The binder covers a patch of its target, a SPOR domain-containing protein, made of one face of a short helix and the loop that follows it. The helix presents an exposed isoleucine among acidic and small polar side chains, and the loop adds a glycine, a phenylalanine, a proline and a serine.

The target sequence is: MMVAVLMLAGCGAGEPDKPAKVQAPAVAQVAVPQWDVLVAEPKAVSDLTDRLIEHGFPSFVAVRDGKERVLLGPFNSRAEAEEKRAQLAMKMSYAASVVDHPQ

The starting binder, a helical miniprotein of 68 residues, is: SFSEEEEALVQEAMKAIRRIRKLPFSEKDRPIEETLKTIEERRARGGFSPDASRILQLAARRLREAAQ

The two are predicted to dock like this:
């Protein structure tokens, strides 16, 4: 009883000579513009952070121009950042400005 | 904007933080732990907006910092 074992020829022998590793071209990081609201109130960072939490404003601390500052954001549109700036002024009477978010 | 329930929990958390900061250091751990547990149990029931959840996460961070 002879059984020819020829059933395994179904695998293409290809390692592809060039699988494109589709290395997506190294996408130069496309900076997506974002905006922050820079809080200008002359209060300690800890106090500003607590007050913002109490009034429902998520915030973060970052160094800007060599100083620790409190900011809202980042926002994906300038209009959204401006809306938050206006809410901050209306609800808390806090001075603030819309600035570019550093990439 | 936050619902009344969301706002009330945030205010409760911040009141607890202020009270805990005034406690002697040896008395802080238990009220911090209890307050964190309350926040997490209420968040786990769900229904909070993404902004309220972020605010509560920030409040919980401030609670943990109060132990230092």
């Amino acid at each position: 009883m002879m059984v020819a074992v020829l059933m395994l020829a179904g695998c293409g022998a290809g390692e592809p000579d060039k699988p494109a590793k589709v290395q997506a071209p190294a996408v130069a990081q496309v900076a997506v513009p974002q905006w922050d609201v820079l809080v200008a109130e002359p209060k300690a960072v800890s106090d500003l952070t607590d007050r913002l939490i109490e009034h429902g404003f998520p915030s973060f601390v970052a160094v800007r121009d060599g100083k620790e500052r409190v900011l809202l954001g980042p926002f994906n549109s300038r209009a959204e950042a401006e809306e938050k700036r206006a809410q901050l002024a209306m609800k808390m009477s806090y001075a603030a400005s819309v600035v570019d978010h550093p990439q | 904007s936050f619902s009344e329930e969301e706002e009330a929990l945030v205010q409760e958390a911040m009141k607890a933080i202020r009270r805990i900061r005034k406690l002697p250091f040896s008395e802080k751990d238990r009220p911090i732990e209890e307050t964190l547990k309350t926040i997490e149990e209420r968040r786990a029931r769900g229904g909070f907006s993404p902004d309220a959840s972020r605010i509560l996460q920030l409040a919980a961070r401030r609670l943990r910092e109060a132990a230092q």

All structures here are computed, and each effect on binding is a model's judgement of the interface, not a measurement.

The binder meets the patch mainly with its first and third helices. On the first, Val10 and Met14 touch the target's Ile53, while Arg18 and Arg21 form salt bridges with the target's Glu54 and Asp50, respectively. The third helix lies across the target's Ile53 and Pro58. Each variant is made from the incumbent, the best design so far, and compared with it.

The first variant changes isoleucine 55 to leucine and leucine 58 to glutamine, both on the third helix. Ile55 rests against the target's Ile53, Gly56, Phe57 and Pro58, and Leu58 against its Ile53 and Pro58. The modelled interface improves greatly, and this becomes the incumbent. Leu55 keeps the same partners, while Gln58 still touches Ile53 and hydrogen-bonds to the backbone and side chain of the target's Ser59. Elsewhere, the binder's Asp51 comes against Pro58, and its Arg62 loses contact with the target's Thr49, Ile53 and Ser46 backbone. An amide can satisfy polar groups that leucine cannot, which may explain the gain, though this variant does not separate the edits.

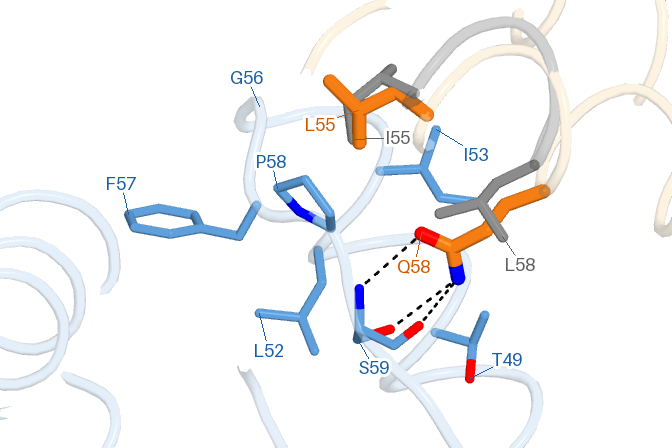
Isoleucine 55 to leucine and leucine 58 to glutamine near the target's Ile53, Pro58 and Ser59, with old side chains gray, new ones orange and target residues blue. Only one of the repeated predictions is pictured each time, with dashes for its possible hydrogen bonds; the description keeps to bonds found in a majority of the models.

Next come glutamine 11 to lysine and arginine 62 to methionine. In the incumbent, Gln11 hydrogen-bonds to the backbone of the target's Glu54, and Arg62 touches the target's Ser46 and pairs with its Asp50. The edits are predicted to destabilize the complex severely. Lys11 only grazes Glu54, and Met62 only brushes Asp50 and Ile53. Losing the hydrogen bond, the salt bridge or both is the likely cause.

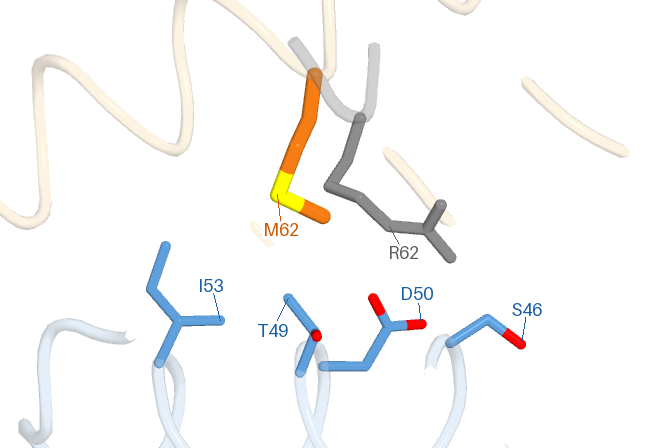
Arginine 62 to methionine, with the target's Ser46, Thr49, Asp50 and Ile53.

Another variant changes glutamine 58 to leucine and arginine 62 to phenylalanine, replacing the binder's links to the target's Ser59 and Asp50. The modelled interface deteriorates sharply. The model cannot place this binder with confidence, so there are no new contacts to read. Neither new side chain offers a hydrogen bond or a charge, which probably leaves those target residues poorly partnered.

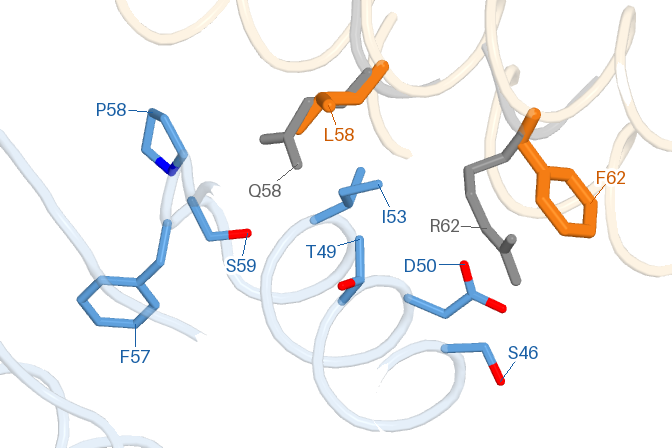
Glutamine 58 to leucine and arginine 62 to phenylalanine, laid onto the incumbent's pose near the target's Asp50, Ile53 and Ser59.

Arginine 61 to glycine alters a third-helix residue with no consistent target contact. The modelled interface is essentially unchanged, and the incumbent stays. Gly61 does not engage the target either, although the neighbouring Arg62 regains its hydrogen bond to the backbone of the target's Ser46. Glycine usually weakens a helix, but any such cost is not apparent here.

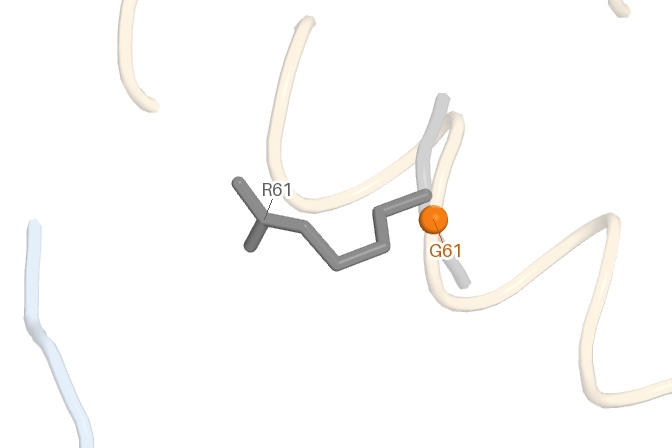
Arginine 61 to glycine, with no target residue near enough to be drawn.

Arginine 21 to histidine is then paired with arginine 54 to glycine. Arg21 bridges to the target's Asp50, while Arg54 lies against the target's Pro58 and hydrogen-bonds to the backbone of its Gly73. This variant is predicted to destabilize the complex greatly, and no reliable pose emerges. Histidine is shorter than arginine and mostly neutral, and glycine has no side chain, so interactions on both helices are probably lost.

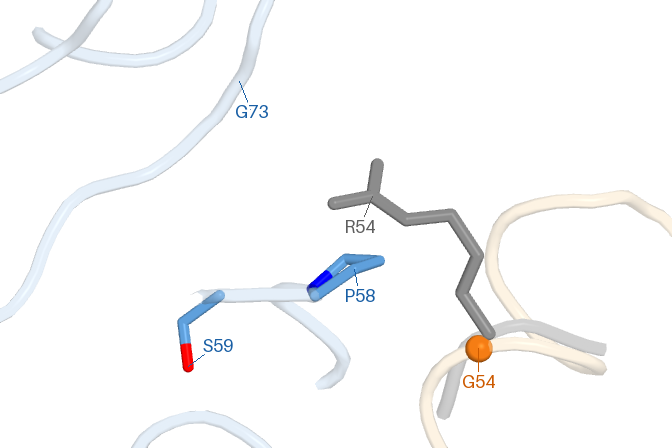
Arginine 54 to glycine, overlaid on the incumbent's pose with the target's Pro58, Ser59 and Gly73.

The next edits are arginine 21 to aspartate and aspartate 51 to glutamate, at the residues that meet the target's Asp50 and Pro58, respectively. The modelled interface deteriorates badly, leaving the binder's position uncertain. Asp21 would put a negative charge beside the target's acid, a plausible source of repulsion. The effect of the more conservative Glu51 cannot be read separately.

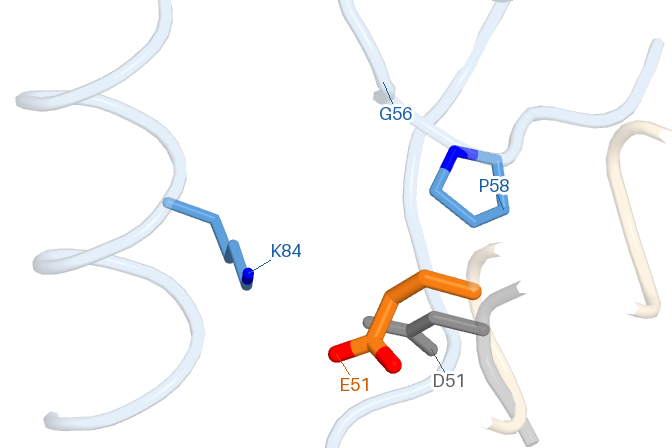
Aspartate 51 to glutamate, laid onto the incumbent's pose near the target's Gly56, Pro58 and Lys84.

Arginine 18 to glutamine and arginine 21 to glutamine act on the first helix's salt bridges to the target's Glu54 and Asp50. Together they are predicted to destabilize the complex strongly, and the model finds no convincing arrangement. Glutamine can still donate hydrogen bonds, so the result suggests that polarity alone is insufficient and that this acidic edge favors arginine's charge or reach.

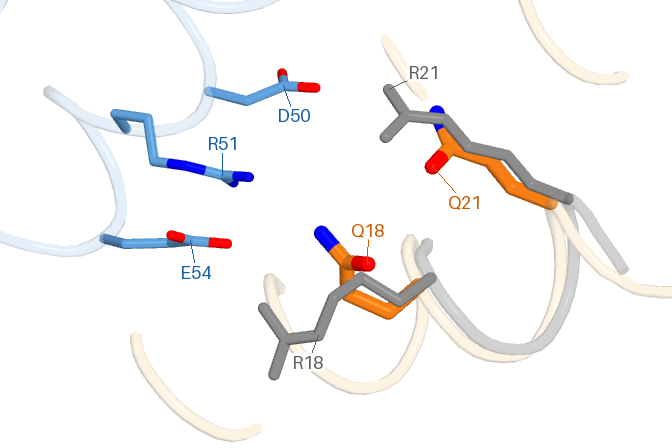
Arginine 18 to glutamine and arginine 21 to glutamine, overlaid on the incumbent's pose with the target's Asp50, Arg51 and Glu54.

A further variant combines aspartate 51 to tyrosine with arginine 62 to aspartate. Asp51 touches the target's Pro58, and Arg62 its Ser46 and Asp50. A large deterioration of the modelled interface follows, with no dependable pose. Asp62 would confront Asp50 with a like charge, though the bulk of Tyr51 could also contribute.

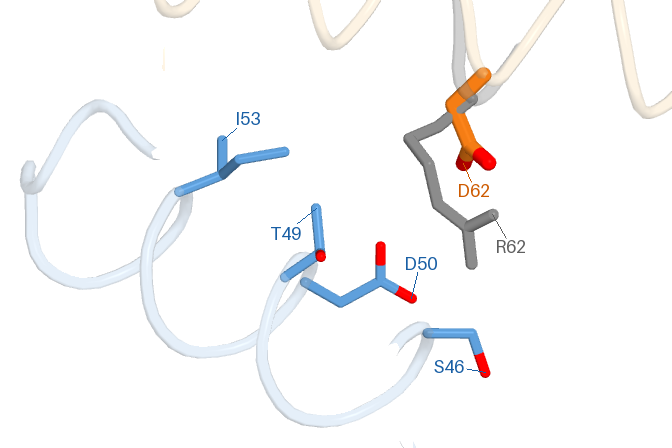
Arginine 62 to aspartate, set on the incumbent's pose beside the target's Ser46, Thr49, Asp50 and Ile53.

Glutamine 11 to tyrosine replaces only the residue that hydrogen-bonds to the backbone of the target's Glu54. It is predicted to destabilize the complex severely, and the binder cannot be placed confidently. A rigid ring may be unable to reproduce the flexible amide's bond, or may crowd the site. With the earlier lysine variant, this suggests a preference for glutamine here.

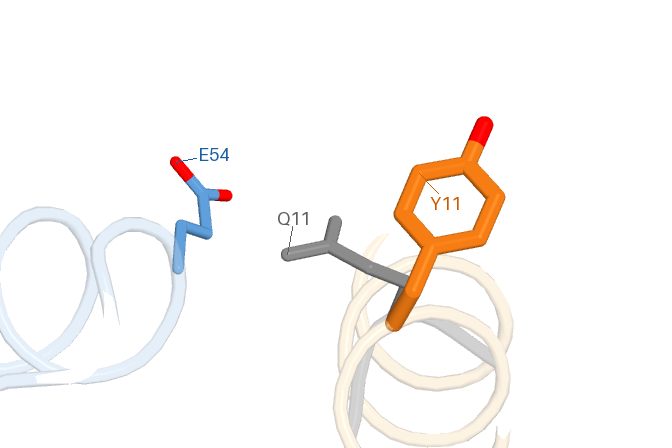
Glutamine 11 to tyrosine, laid onto the incumbent's pose next to the target's Glu54.

Valine 10 to isoleucine changes a first-helix residue that leans on the target's Ile53. The modelled interface improves, and the edit is carried forward in a new incumbent. Ile10 has the same partner, so no new interaction accounts for the gain. Its extra methylene probably fills the space beside Ile53 more snugly while preserving valine's branched, nonpolar character.

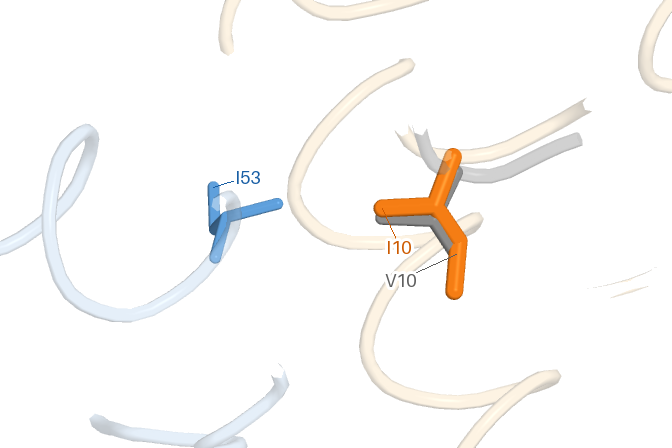
Valine 10 to isoleucine, beside the target's Ile53.

Arginine 21 to glutamate comes next, with leucine 55 to phenylalanine. Arg21 pairs with the target's Asp50, and Leu55 nestles among its Ile53, Gly56, Phe57 and Pro58. The modelled interface deteriorates steeply, and no trustworthy pose results. Glu21 would face a like charge, and Phe55 may be too large for its niche. Either could be responsible.

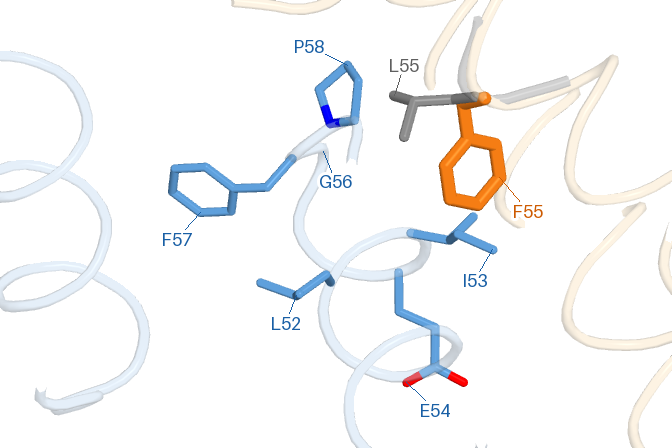
Leucine 55 to phenylalanine, overlaid on the incumbent's pose among the target's Ile53, Gly56, Phe57 and Pro58.

Arginine 54 to serine and glutamine 58 to tyrosine both face the target's loops, where Arg54 meets Pro58 and Gly73 and Gln58 bonds to Ser59. The pair is predicted to destabilize the complex greatly, with the binder's placement left in doubt. Serine is probably too short to reach Gly73, and tyrosine is unlikely to match the amide's geometry at Ser59.

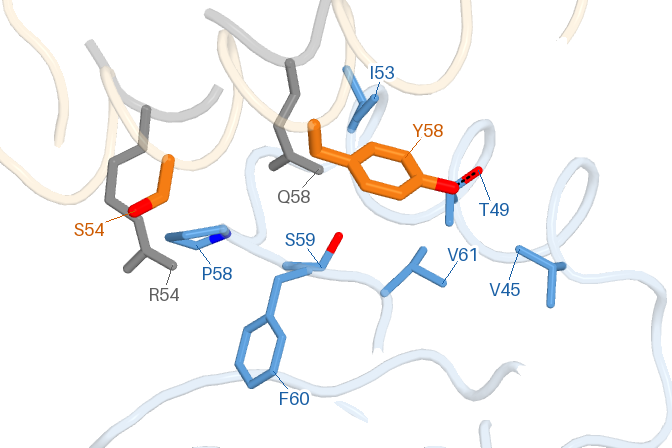
Arginine 54 to serine and glutamine 58 to tyrosine, with target residues including Ile53, Pro58 and Ser59.

Glutamine 58 to isoleucine changes just the residue that touches the target's Ile53 and hydrogen-bonds to its Ser59. The modelled interface deteriorates sharply. Ile58 sits against the target's Ile53 and Pro58, much as the starting leucine does, but the bonds to Ser59 are gone, and a regained bond from the binder's Arg62 to the target's Ser46 backbone does not compensate. This single edit is the best evidence that position 58 needs more than nonpolar packing.

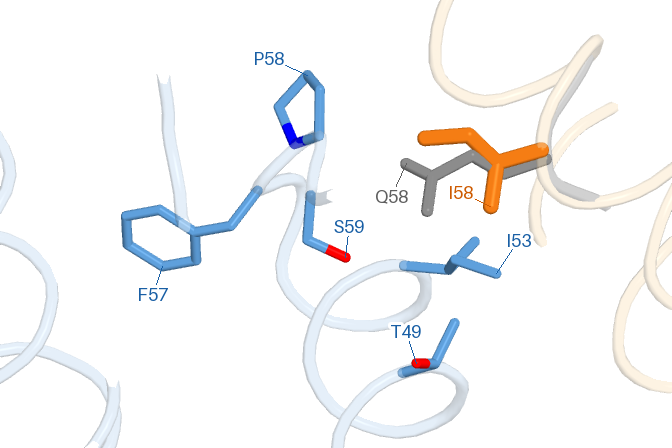
Glutamine 58 to isoleucine, near the target's Ile53, Pro58 and Ser59.

Methionine 14 to glutamate alters the first-helix residue that spans the target's Asp50, Ile53 and Glu54. The edit is predicted to destabilize the complex heavily, and the model settles on no firm pose. A carboxylate here would lie between acidic side chains and cover Ile53 poorly, so repulsion and lost packing probably both contribute.

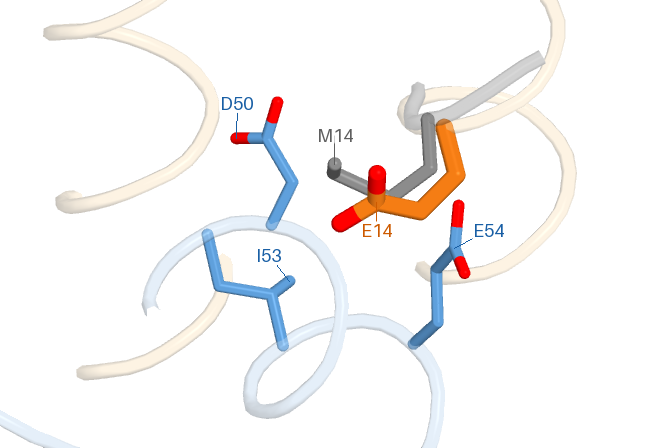
Methionine 14 to glutamate, laid onto the incumbent's pose with the target's Asp50, Ile53 and Glu54.

Isoleucine 10 to arginine is tried with arginine 18 to leucine. Ile10 rests on the target's Ile53, and Arg18 bridges to its Glu54 while lying near its like-charged Arg51. The modelled interface deteriorates markedly, and the pose becomes unreliable. Any relief of repulsion from Arg51 is apparently outweighed by the lost salt bridge, by a charge placed at a nonpolar contact, or by both.

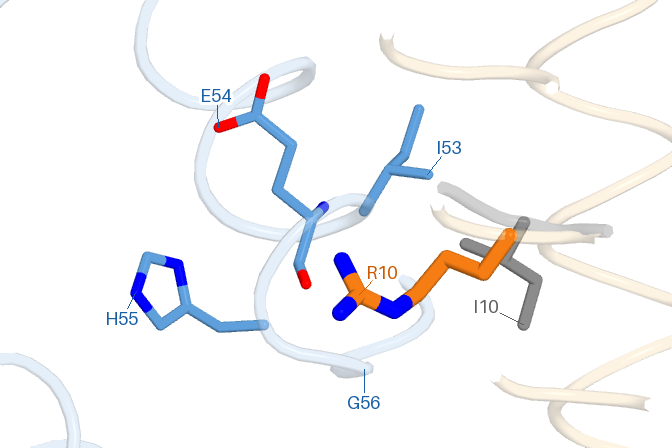
Isoleucine 10 to arginine, overlaid on the incumbent's pose near the target's Ile53, Glu54, His55 and Gly56.

Serine 53 to asparagine accompanies arginine 62 to lysine. The binder's Ser53 has no lasting target contact, while Arg62 touches the target's Ser46 and pairs with its Asp50. This variant is predicted to stabilize the complex and becomes the incumbent, with both edits kept. Asn53 stays out of the interface. Lys62 retains the salt bridge, hydrogen-bonds to the target's Thr49 and Ser46 backbone, and lies along Thr49, Asp50 and Ile53. These contacts make lysine the likelier contributor, although an indirect effect of Asn53 is not excluded.

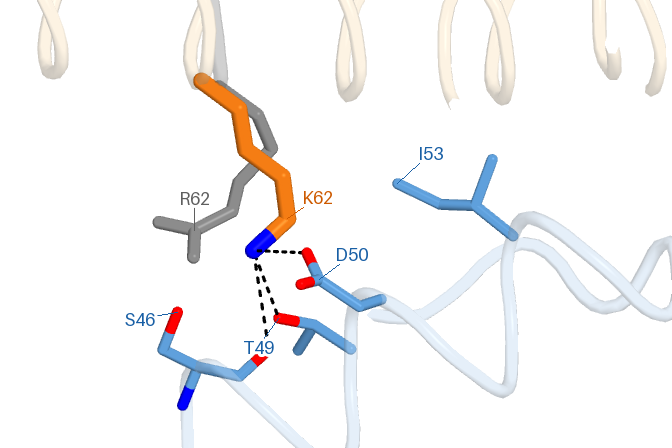
Arginine 62 to lysine, with the target's Ser46, Thr49, Asp50 and Ile53.

Leucine 55 to isoleucine is combined with lysine 62 to alanine. Leu55 touches the target's Ile53 and its loop from Gly56 to Pro58, and Lys62 engages its Ser46, Thr49, Asp50 and Ile53. The modelled interface deteriorates greatly, with no credible pose. Alanine can supply none of lysine's polar bonds, a likely cause, but the return to isoleucine may also carry a cost.

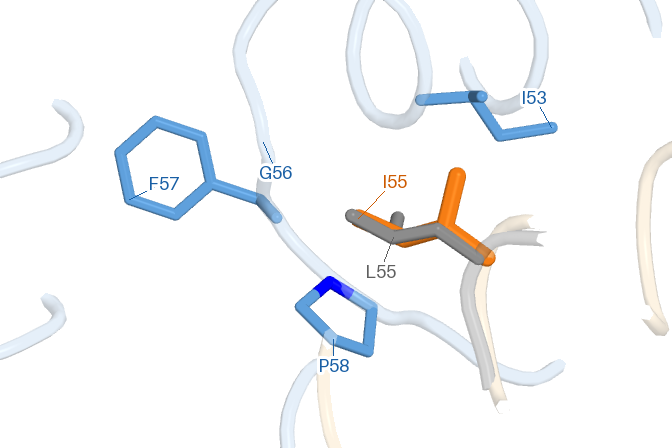
Leucine 55 to isoleucine, laid onto the incumbent's pose among the target's Ile53, Gly56, Phe57 and Pro58.

The best design overall therefore carries valine 10 to isoleucine, serine 53 to asparagine, isoleucine 55 to leucine, leucine 58 to glutamine and arginine 62 to lysine. Its modelled interface is confidently placed and greatly improved over the start.

Its sequence is: SFSEEEEALIQEAMKAIRRIRKLPFSEKDRPIEETLKTIEERRARGGFSPDANRLLQQAARKLREAAQ

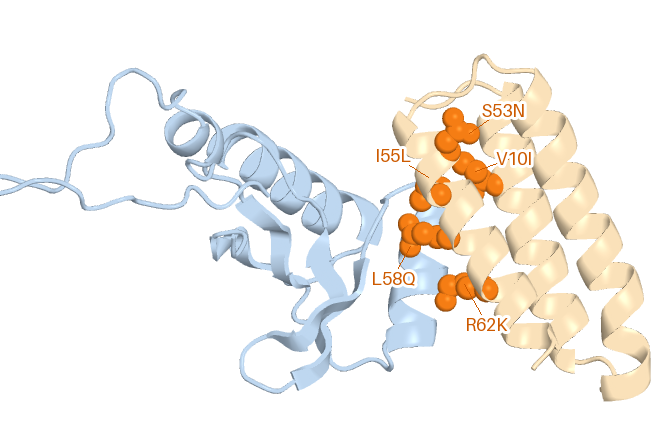
The final complex, with the target pale blue, the binder pale orange and side chains that differ from the start as orange spheres.

On this target, the predictions favor a nonpolar centre with a well-matched polar rim. The binder's Ile10, Met14 and Leu55 cover the target's Ile53, with Leu55 extending to the loop. Around them, glutamine is favored at binder position 58 for the target's Ser59 and at position 11 for its Glu54 backbone. Long, positive side chains suit the rest: Arg18 for the target's Glu54, Arg21 and Lys62 for its Asp50, and Arg54 for its Pro58 and Gly73 backbone, although these positions were only changed alongside others. The predictions disfavor acidic residues facing Asp50 and Glu54, variants that neutralize those salt bridges, and aromatic or purely nonpolar replacements for the glutamines.